User: The target is a RusA family crossover junction endodeoxyribonuclease from Micrococcaceae: MRDLTFFVPGKAAAQGSKKHVGRGVMVEMSKDLPAWRAAVARAARDAYTGDHAIDAPVSVALTVYIQKPKTTKFRHYPAGPPDADKLQRGCGDALTASGVIRDDARIVHWDAWKRWATDDTPPGALITITTLEEA

The starting nanobody is: QVQLVESGGRLVQTGGSLRLSCAASGDISSIGSVGWFRQAPGKEREFVAAIYSRTGSPYYADSVAGRFTISRDNAKNTVALQMNSLKPEDTAIYYCAAFVILPSGTLPTYWGQGTQVTVSS

Folding the sequences together gives this model.
């Protein structure tokens, strides 16, 4: 098996949300980010049985399933917060913190989606790491 | 195929405790993790807790951390959710879910029927 696939249940949080708290001072305002990052890291560690971090080029597919609110103008796609690029950044950081990959610089390709959660795929993230060549 | 059956939901008073159970049967060797979700009337379904099959590591939503404990009994193929210091905001239908990992990379999810928890003032 060349792929490592796992699901992280929960409400995904975007990295990099900021708020001005004075003269140009920015702070991280997402209260959910440390818990979400830890959840991704734990799931990755659980799925990966290797003794050493993957130190090779990888491709990461990330699909974030977002709970559809009762009313939304976005019938087919979750075109609101959180931002897809921010979710990718948080995912890469979590994979590195987990020790599953050596460095997020090893990620040479991203395939990233936000989608509405369904009965078959509840709120959370489906993550696939594909090793593209041997280290 | 995996079948999940929840039990243990009932009416309790604020500050009380309750233990939910999720019994798994069928092709259980393929389960990567088991989680609890809940849905209150008029609200979206939300994540509560999960436990990972290989490591046994638990993970909790912030709203329940420190009050709820998820655990496994491998001999009985059950996952339990011990809920302490219950609040009216914990009132919901609680669902057990099993997440299966397939070689194809598509992850089927199996759901139990749900069990009602009601926390009165």
């Amino acid at each position: 098996m060349r792929d490592l696939t796992f699901f992280v249940p929960g409400k995904a949080a975007a990295q990099g949300s900021k708020k001005h708290v004075g003269r140009g001072v920015m702070v991280e305002m997402s209260k959910d980010l440390p818990a979400w990052r830890a959840a991704v890291a734990r799931a990755a560690r659980d799925a990966y049985t290797g003794d050493h971090a993957i130190d090779a080029p990888v491709s990461v597919a990330l699909t974030v399933y977002i709970q559809k609110p009762k009313t939304t103008k976005f019938r087919h796609y979750p075109a609101g917060p959180p931002d897809a690029d921010k979710l990718q950044r948080g995912c890469g950081d979590a994979l590195t913190a987990s020790g599953v990959i050596r460095d997020d610089a090893r990620i040479v390709h991203w395939d990233a989606w936000k989608r509405w959660a369904t009965d078959d795929t509840p709120p959370g993230a489906l993550i696939t790491i594909t090793t593209l060549e041997e280290a | 195929q995996v079948q999940l059956v929840e039990s243990g939901g009932r009416l309790v008073q604020t500050g009380g405790s309750l233990r939910l159970s999720c019994a798994a049967s069928g092709d259980i060797s393929s389960i990567g993790s088991v989680g609890w979700f809940r849905q209150a009337p008029g609200k979206e379904r939300e994540f509560v807790a999960a436990i990972y099959s290989r490591t046994g590591s638990p993970y909790y939503a912030d709203s329940v951390a420190g009050r709820f404990t998820i655990s496994r009994d491998n001999a009985k193929n059950t996952v339990a959710l011990q809920m302490n210091s219950l609040k009216p905001e914990d009132t919901a239908i609680y669902y057990c879910a099993a997440f299966v990992i397939l070689p194809s990379g598509t992850l089927p999810t199996y759901w139990g029927q749900g069990t009602q928890v009601t926390v009165s003032s």

How does it sit on the target?

Reply: Its CDR2 lies along the target helix carrying Ala39, Arg42, Ala43 and Asp46. CDR3 and framework residues cover a nonpolar target patch of Phe7, Pro9 and Pro122, and hydrogen bond to the backbone of target Asp119 and Asp120. Numbering is sequential along each chain, not by an antibody scheme. All structures and binding changes here are computational predictions, not experimental observations.

User: What does T55G do in CDR2?

Reply: The modelled interface deteriorates sharply. Binder Thr55 rests against target Asp46 and hydrogen bonds to it through both side chain and backbone. With glycine, the nanobody cannot be placed reliably, perhaps because the hydroxyl is gone and the loop is looser. The starting design remains the template, the best so far.

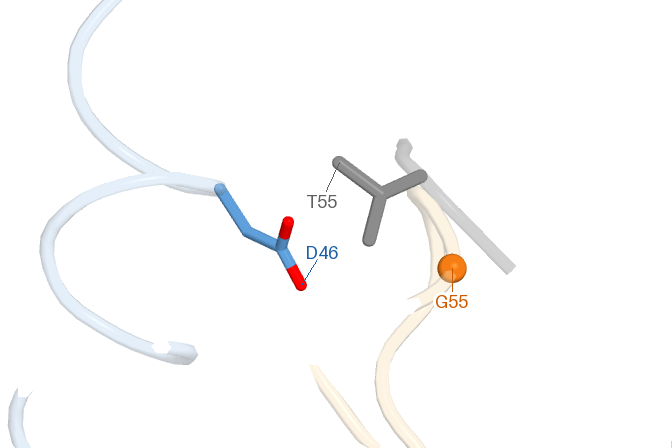
T55G beside target Asp46, with the old side chain gray, the new orange and target residues blue. Dashes in these pictures mark polar contacts in a single prediction; some don't hold up in repeat predictions, and the text doesn't count them.

User: And F99Y in CDR3?

Reply: This candidate's modelled interface deteriorates. Binder Phe99 lies against target Phe7, Pro9 and Pro122, while tyrosine yields no dependable arrangement. Its hydroxyl may be costly to bury among nonpolar residues.

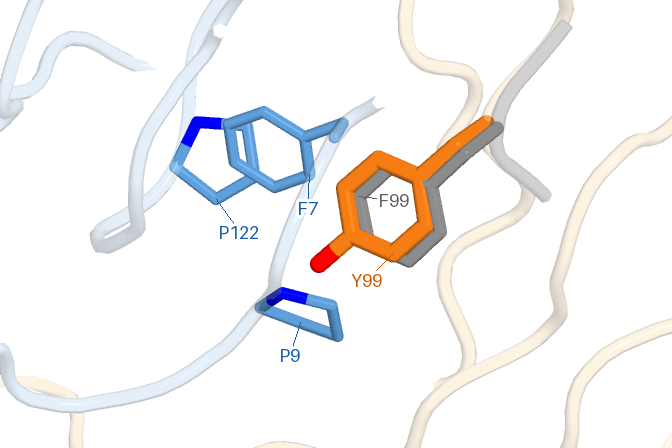
F99Y with target Phe7, Pro9 and Pro122.

User: What about Y52F in CDR2?

Reply: The modelled interface improves, and this candidate becomes the template. Binder Tyr52 touches target Ala43 and Asp46; phenylalanine keeps both and adds Pro9 and Arg42. Binder Ser57 also meets that arginine. Without the hydroxyl, the ring seems to settle more closely against the helix.

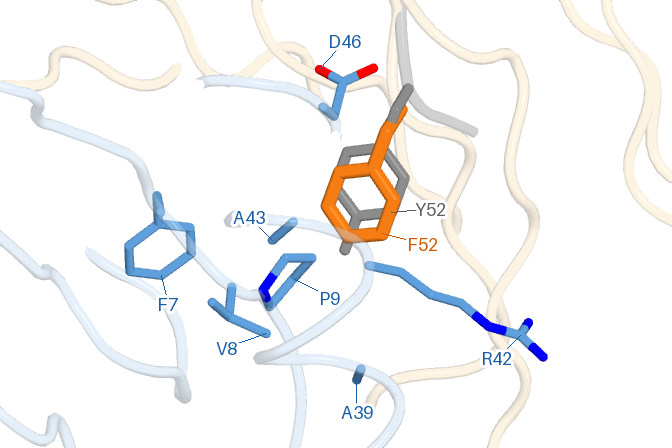
Y52F with target Pro9, Arg42, Ala43 and Asp46.

User: How does S33V in CDR1 fare?

Reply: It improves the modelled interface and joins Y52F in the template. Binder Ser33 only grazes target Phe7 and Pro9, whereas valine sits against Pro9, plausibly a better match for that nonpolar ring. Binder Phe52 gives up its own Pro9 contact, binder Ile101 reaches target Thr5, and binder Arg45 hydrogen bonds to the backbone of target Asp119.

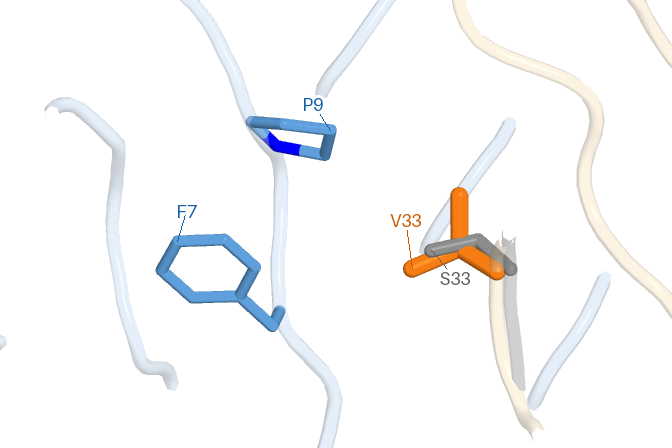
S33V beside target Phe7 and Pro9.

User: What happens with L102A in CDR3?

Reply: The modelled interface is essentially unchanged, so the template stays. Binder Leu102 has no consistent partner, and alanine merely brushes target Thr5. Although binder Phe99 loses target Pro9, the leucine appears to contribute little.

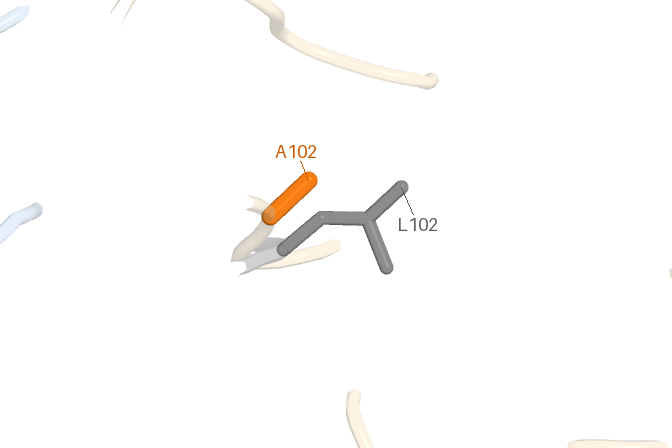
L102A, with no target residue near enough to draw.

User: And V33M+G56R, in CDR1 and CDR2?

Reply: Together they make the modelled interface deteriorate greatly. In the template, binder Val33 contacts target Pro9 and binder Gly56 skims target Asp46; the candidate has no reliable placement. Either longer side chain might crowd the interface, but their effects cannot be separated.

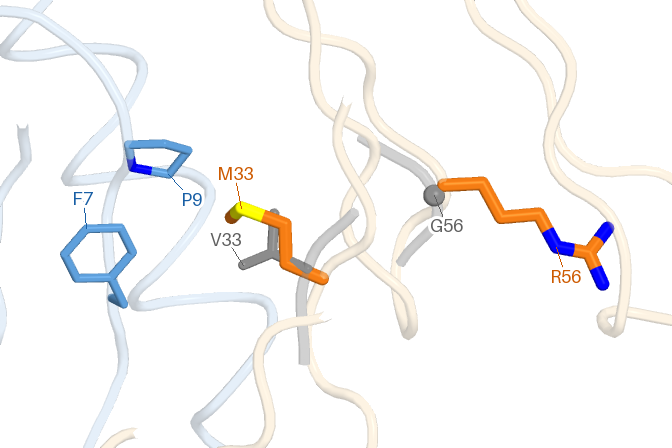
V33M+G56R with target Phe7 and Pro9.

User: What does F52Y do now?

Reply: The modelled interface deteriorates steeply. Binder Phe52 contacts target Arg42, Ala43 and Asp46; tyrosine loses Arg42 but hydrogen bonds to the backbone of target Phe7. Binder Arg54 loses its backbone hydrogen bond to target Asp46, and binder Tyr59 leaves target Ala35. Accommodating the hydroxyl may shift CDR2, so a new hydrogen bond need not be a net gain.

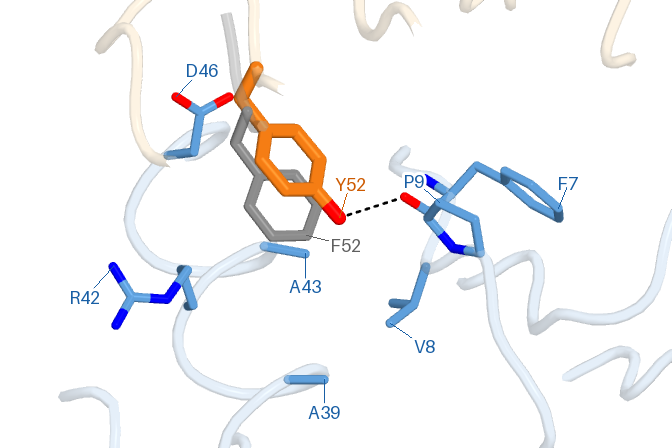
F52Y with target Phe7, Arg42, Ala43 and Asp46.

User: How about G105K in CDR3?

Reply: The modelled interface holds about level, and the substitution is not kept. Binder Gly105 lightly touches target Thr5 and Leu126. Lysine reaches target Thr128 instead, while binder Tyr59 loses target Ala35, possibly an even trade.

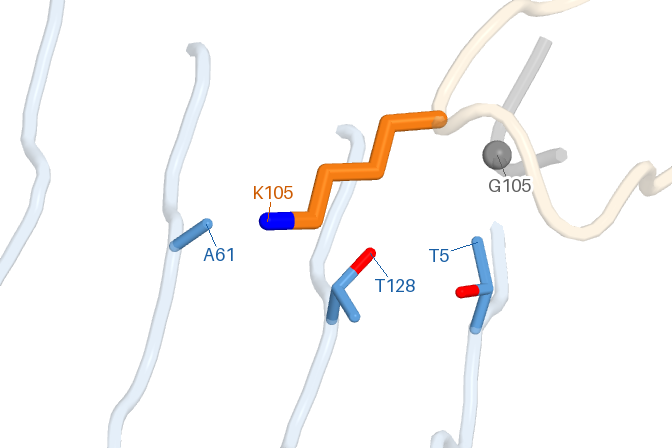
G105K with target Thr5, Ala61 and Thr128.

User: What comes of F99I?

Reply: Here the modelled interface deteriorates. Isoleucine keeps phenylalanine's contacts with target Phe7 and Pro122 but misses Pro9, which binder Phe52 picks up. Binder Ser57 and Tyr59 lose target Arg42 and Ala35, respectively. A branched side chain probably spans this patch less well than a flat ring.

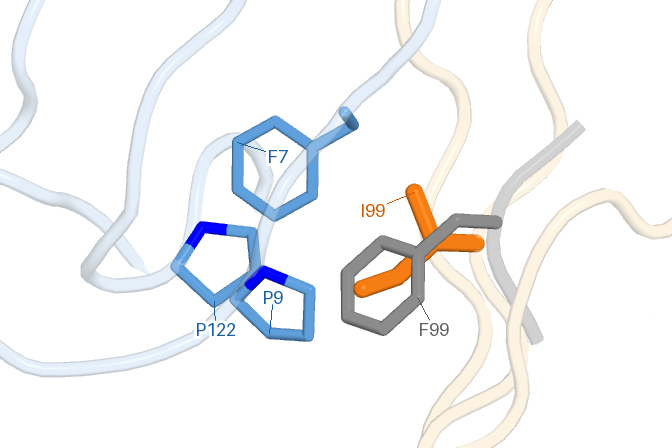
F99I with target Phe7, Pro9 and Pro122.

User: And F52L?

Reply: A large deterioration of the modelled interface follows. Phenylalanine's contacts with target Arg42, Ala43 and Asp46 give way to an uncertain placement. Leucine is also hydrophobic, which suggests that the ring's size and shape matter.

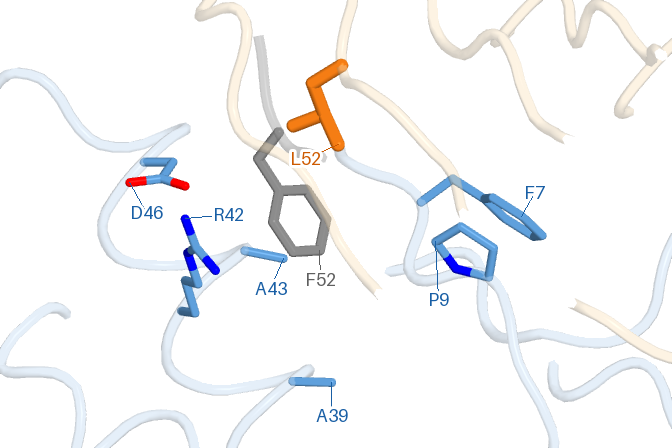
F52L with target Arg42, Ala43 and Asp46.

User: What does Y59F do in CDR2?

Reply: It leaves the modelled interface much the same, so the template keeps tyrosine. Both rings lie against target Ala35 and Ala39, and phenylalanine adds Trp36. This hydroxyl appears dispensable.

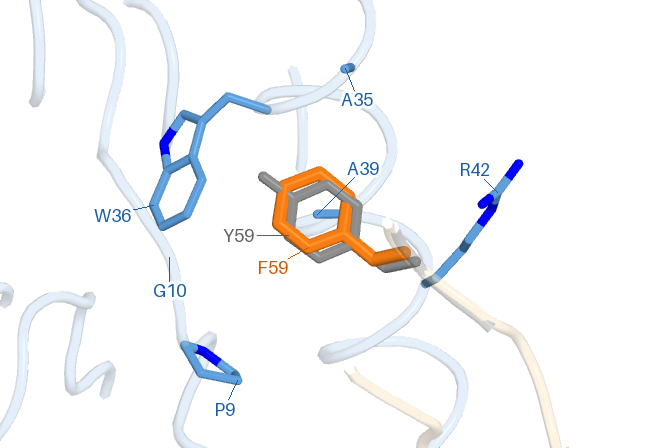
Y59F with target Ala35, Trp36 and Ala39.

User: What about F99P?

Reply: The modelled interface deteriorates severely. The ring bridging target Phe7, Pro9 and Pro122 is gone, and no trustworthy arrangement emerges. Proline offers less surface and restricts the backbone, which could distort the base of CDR3.

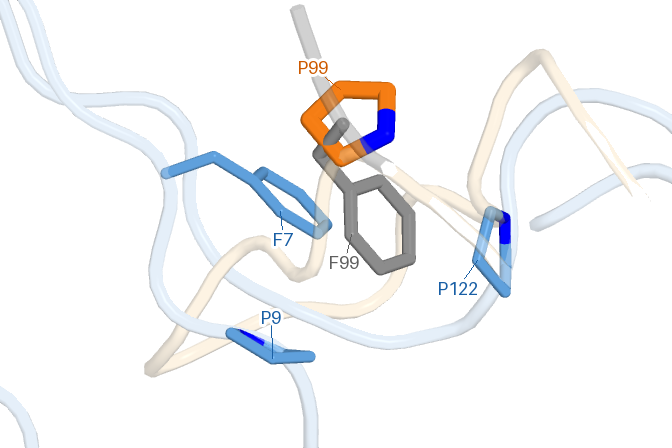
F99P laid onto the template's pose, with target Phe7, Pro9 and Pro122.

User: How does F52H+F99W fare?

Reply: With this pair, the modelled interface deteriorates greatly. Binder Phe52 normally meets the target helix and binder Phe99 the nonpolar patch, but this candidate cannot be positioned with confidence. Histidine may be too polar or tryptophan too bulky; neither is tested alone.

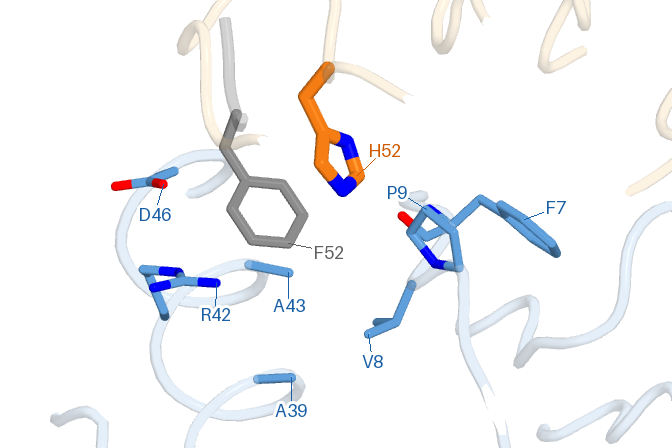
F52H with target Pro9, Arg42, Ala43 and Asp46.

User: And I28T+P108I, in CDR1 and CDR3?

Reply: The modelled interface improves, and both substitutions enter the template. Neither position touches the target consistently, before or after, so direct contacts do not explain it. Elsewhere, binder Arg45 trades its hydrogen bond to the backbone of target Asp119 for a salt bridge with that residue. Binder Leu107 gains target Thr121, and binder Thr109 settles against target Asp120. A change in loop shape is plausible, but neither substitution can be credited alone.

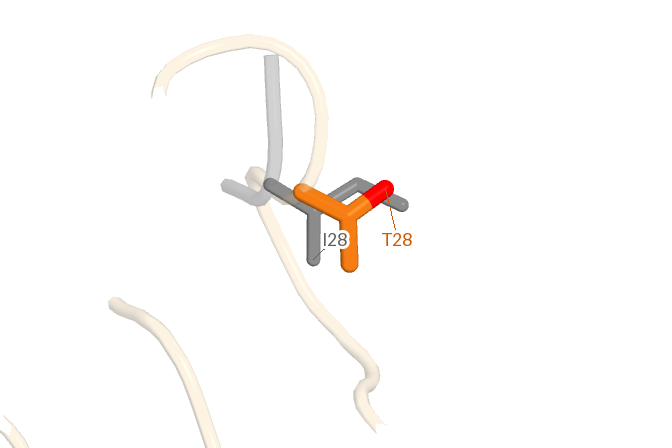
I28T, with no target residue near enough to draw.

User: What happens with F52W?

Reply: The modelled interface changes little, and phenylalanine stays. Tryptophan retains target Ala43 and Asp46, loses Arg42 and adds Val8 and Pro9, while binder Glu44 comes to rest against target Lys70. The site apparently has room for a larger aromatic ring without rewarding it.

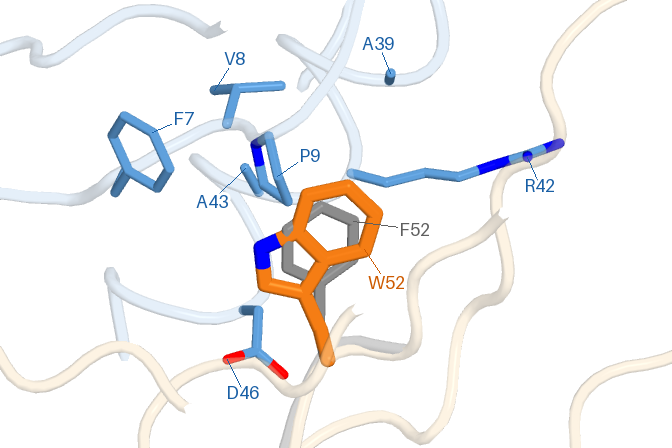
F52W with target Val8, Pro9, Arg42, Ala43 and Asp46.

User: Which design is best overall, and what does this target want from a binder?

Reply: The best carries I28T+S33V+Y52F+P108I, and its modelled interface is confidently placed and greatly improved over the start: QVQLVESGGRLVQTGGSLRLSCAASGDTSSIGVVGWFRQAPGKEREFVAAIFSRTGSPYYADSVAGRFTISRDNAKNTVALQMNSLKPEDTAIYYCAAFVILPSGTLITYWGQGTQVTVSS

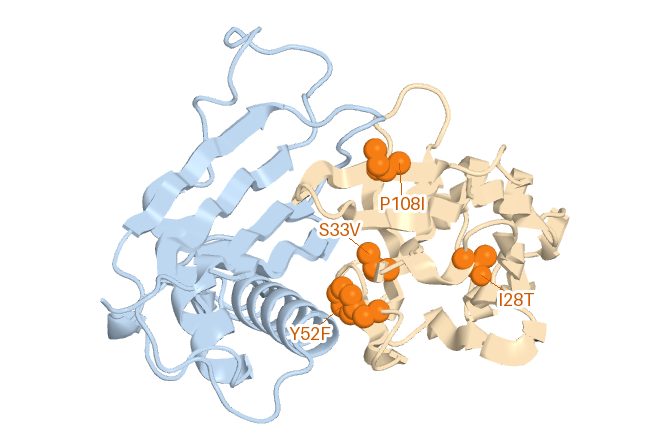
The whole final complex, with the target pale blue, the binder pale orange and side chains that differ from the start as orange spheres.

The predictions favor a binder that covers both the target helix and the neighboring nonpolar patch. Against the helix, binder position 52 suits phenylalanine, with tryptophan comparable, and position 59 accepts tyrosine or phenylalanine. Binder Thr55 supplies hydrogen bonds to target Asp46, supported by binder Arg54, which is never varied.

On the patch, they favor phenylalanine at binder position 99 and a compact nonpolar valine at 33. Binder Phe37, Phe47, Leu107 and Trp111 extend that cover, and binder Arg45 pairs with target Asp119, though these roles rest on contacts alone. Binder Thr28 and Ile108 are favored as a pair, apparently acting indirectly.

The predictions argue against glycine at binder position 55, tyrosine or leucine at 52, and tyrosine, isoleucine or proline at 99, as well as the combinations V33M+G56R and F52H+F99W.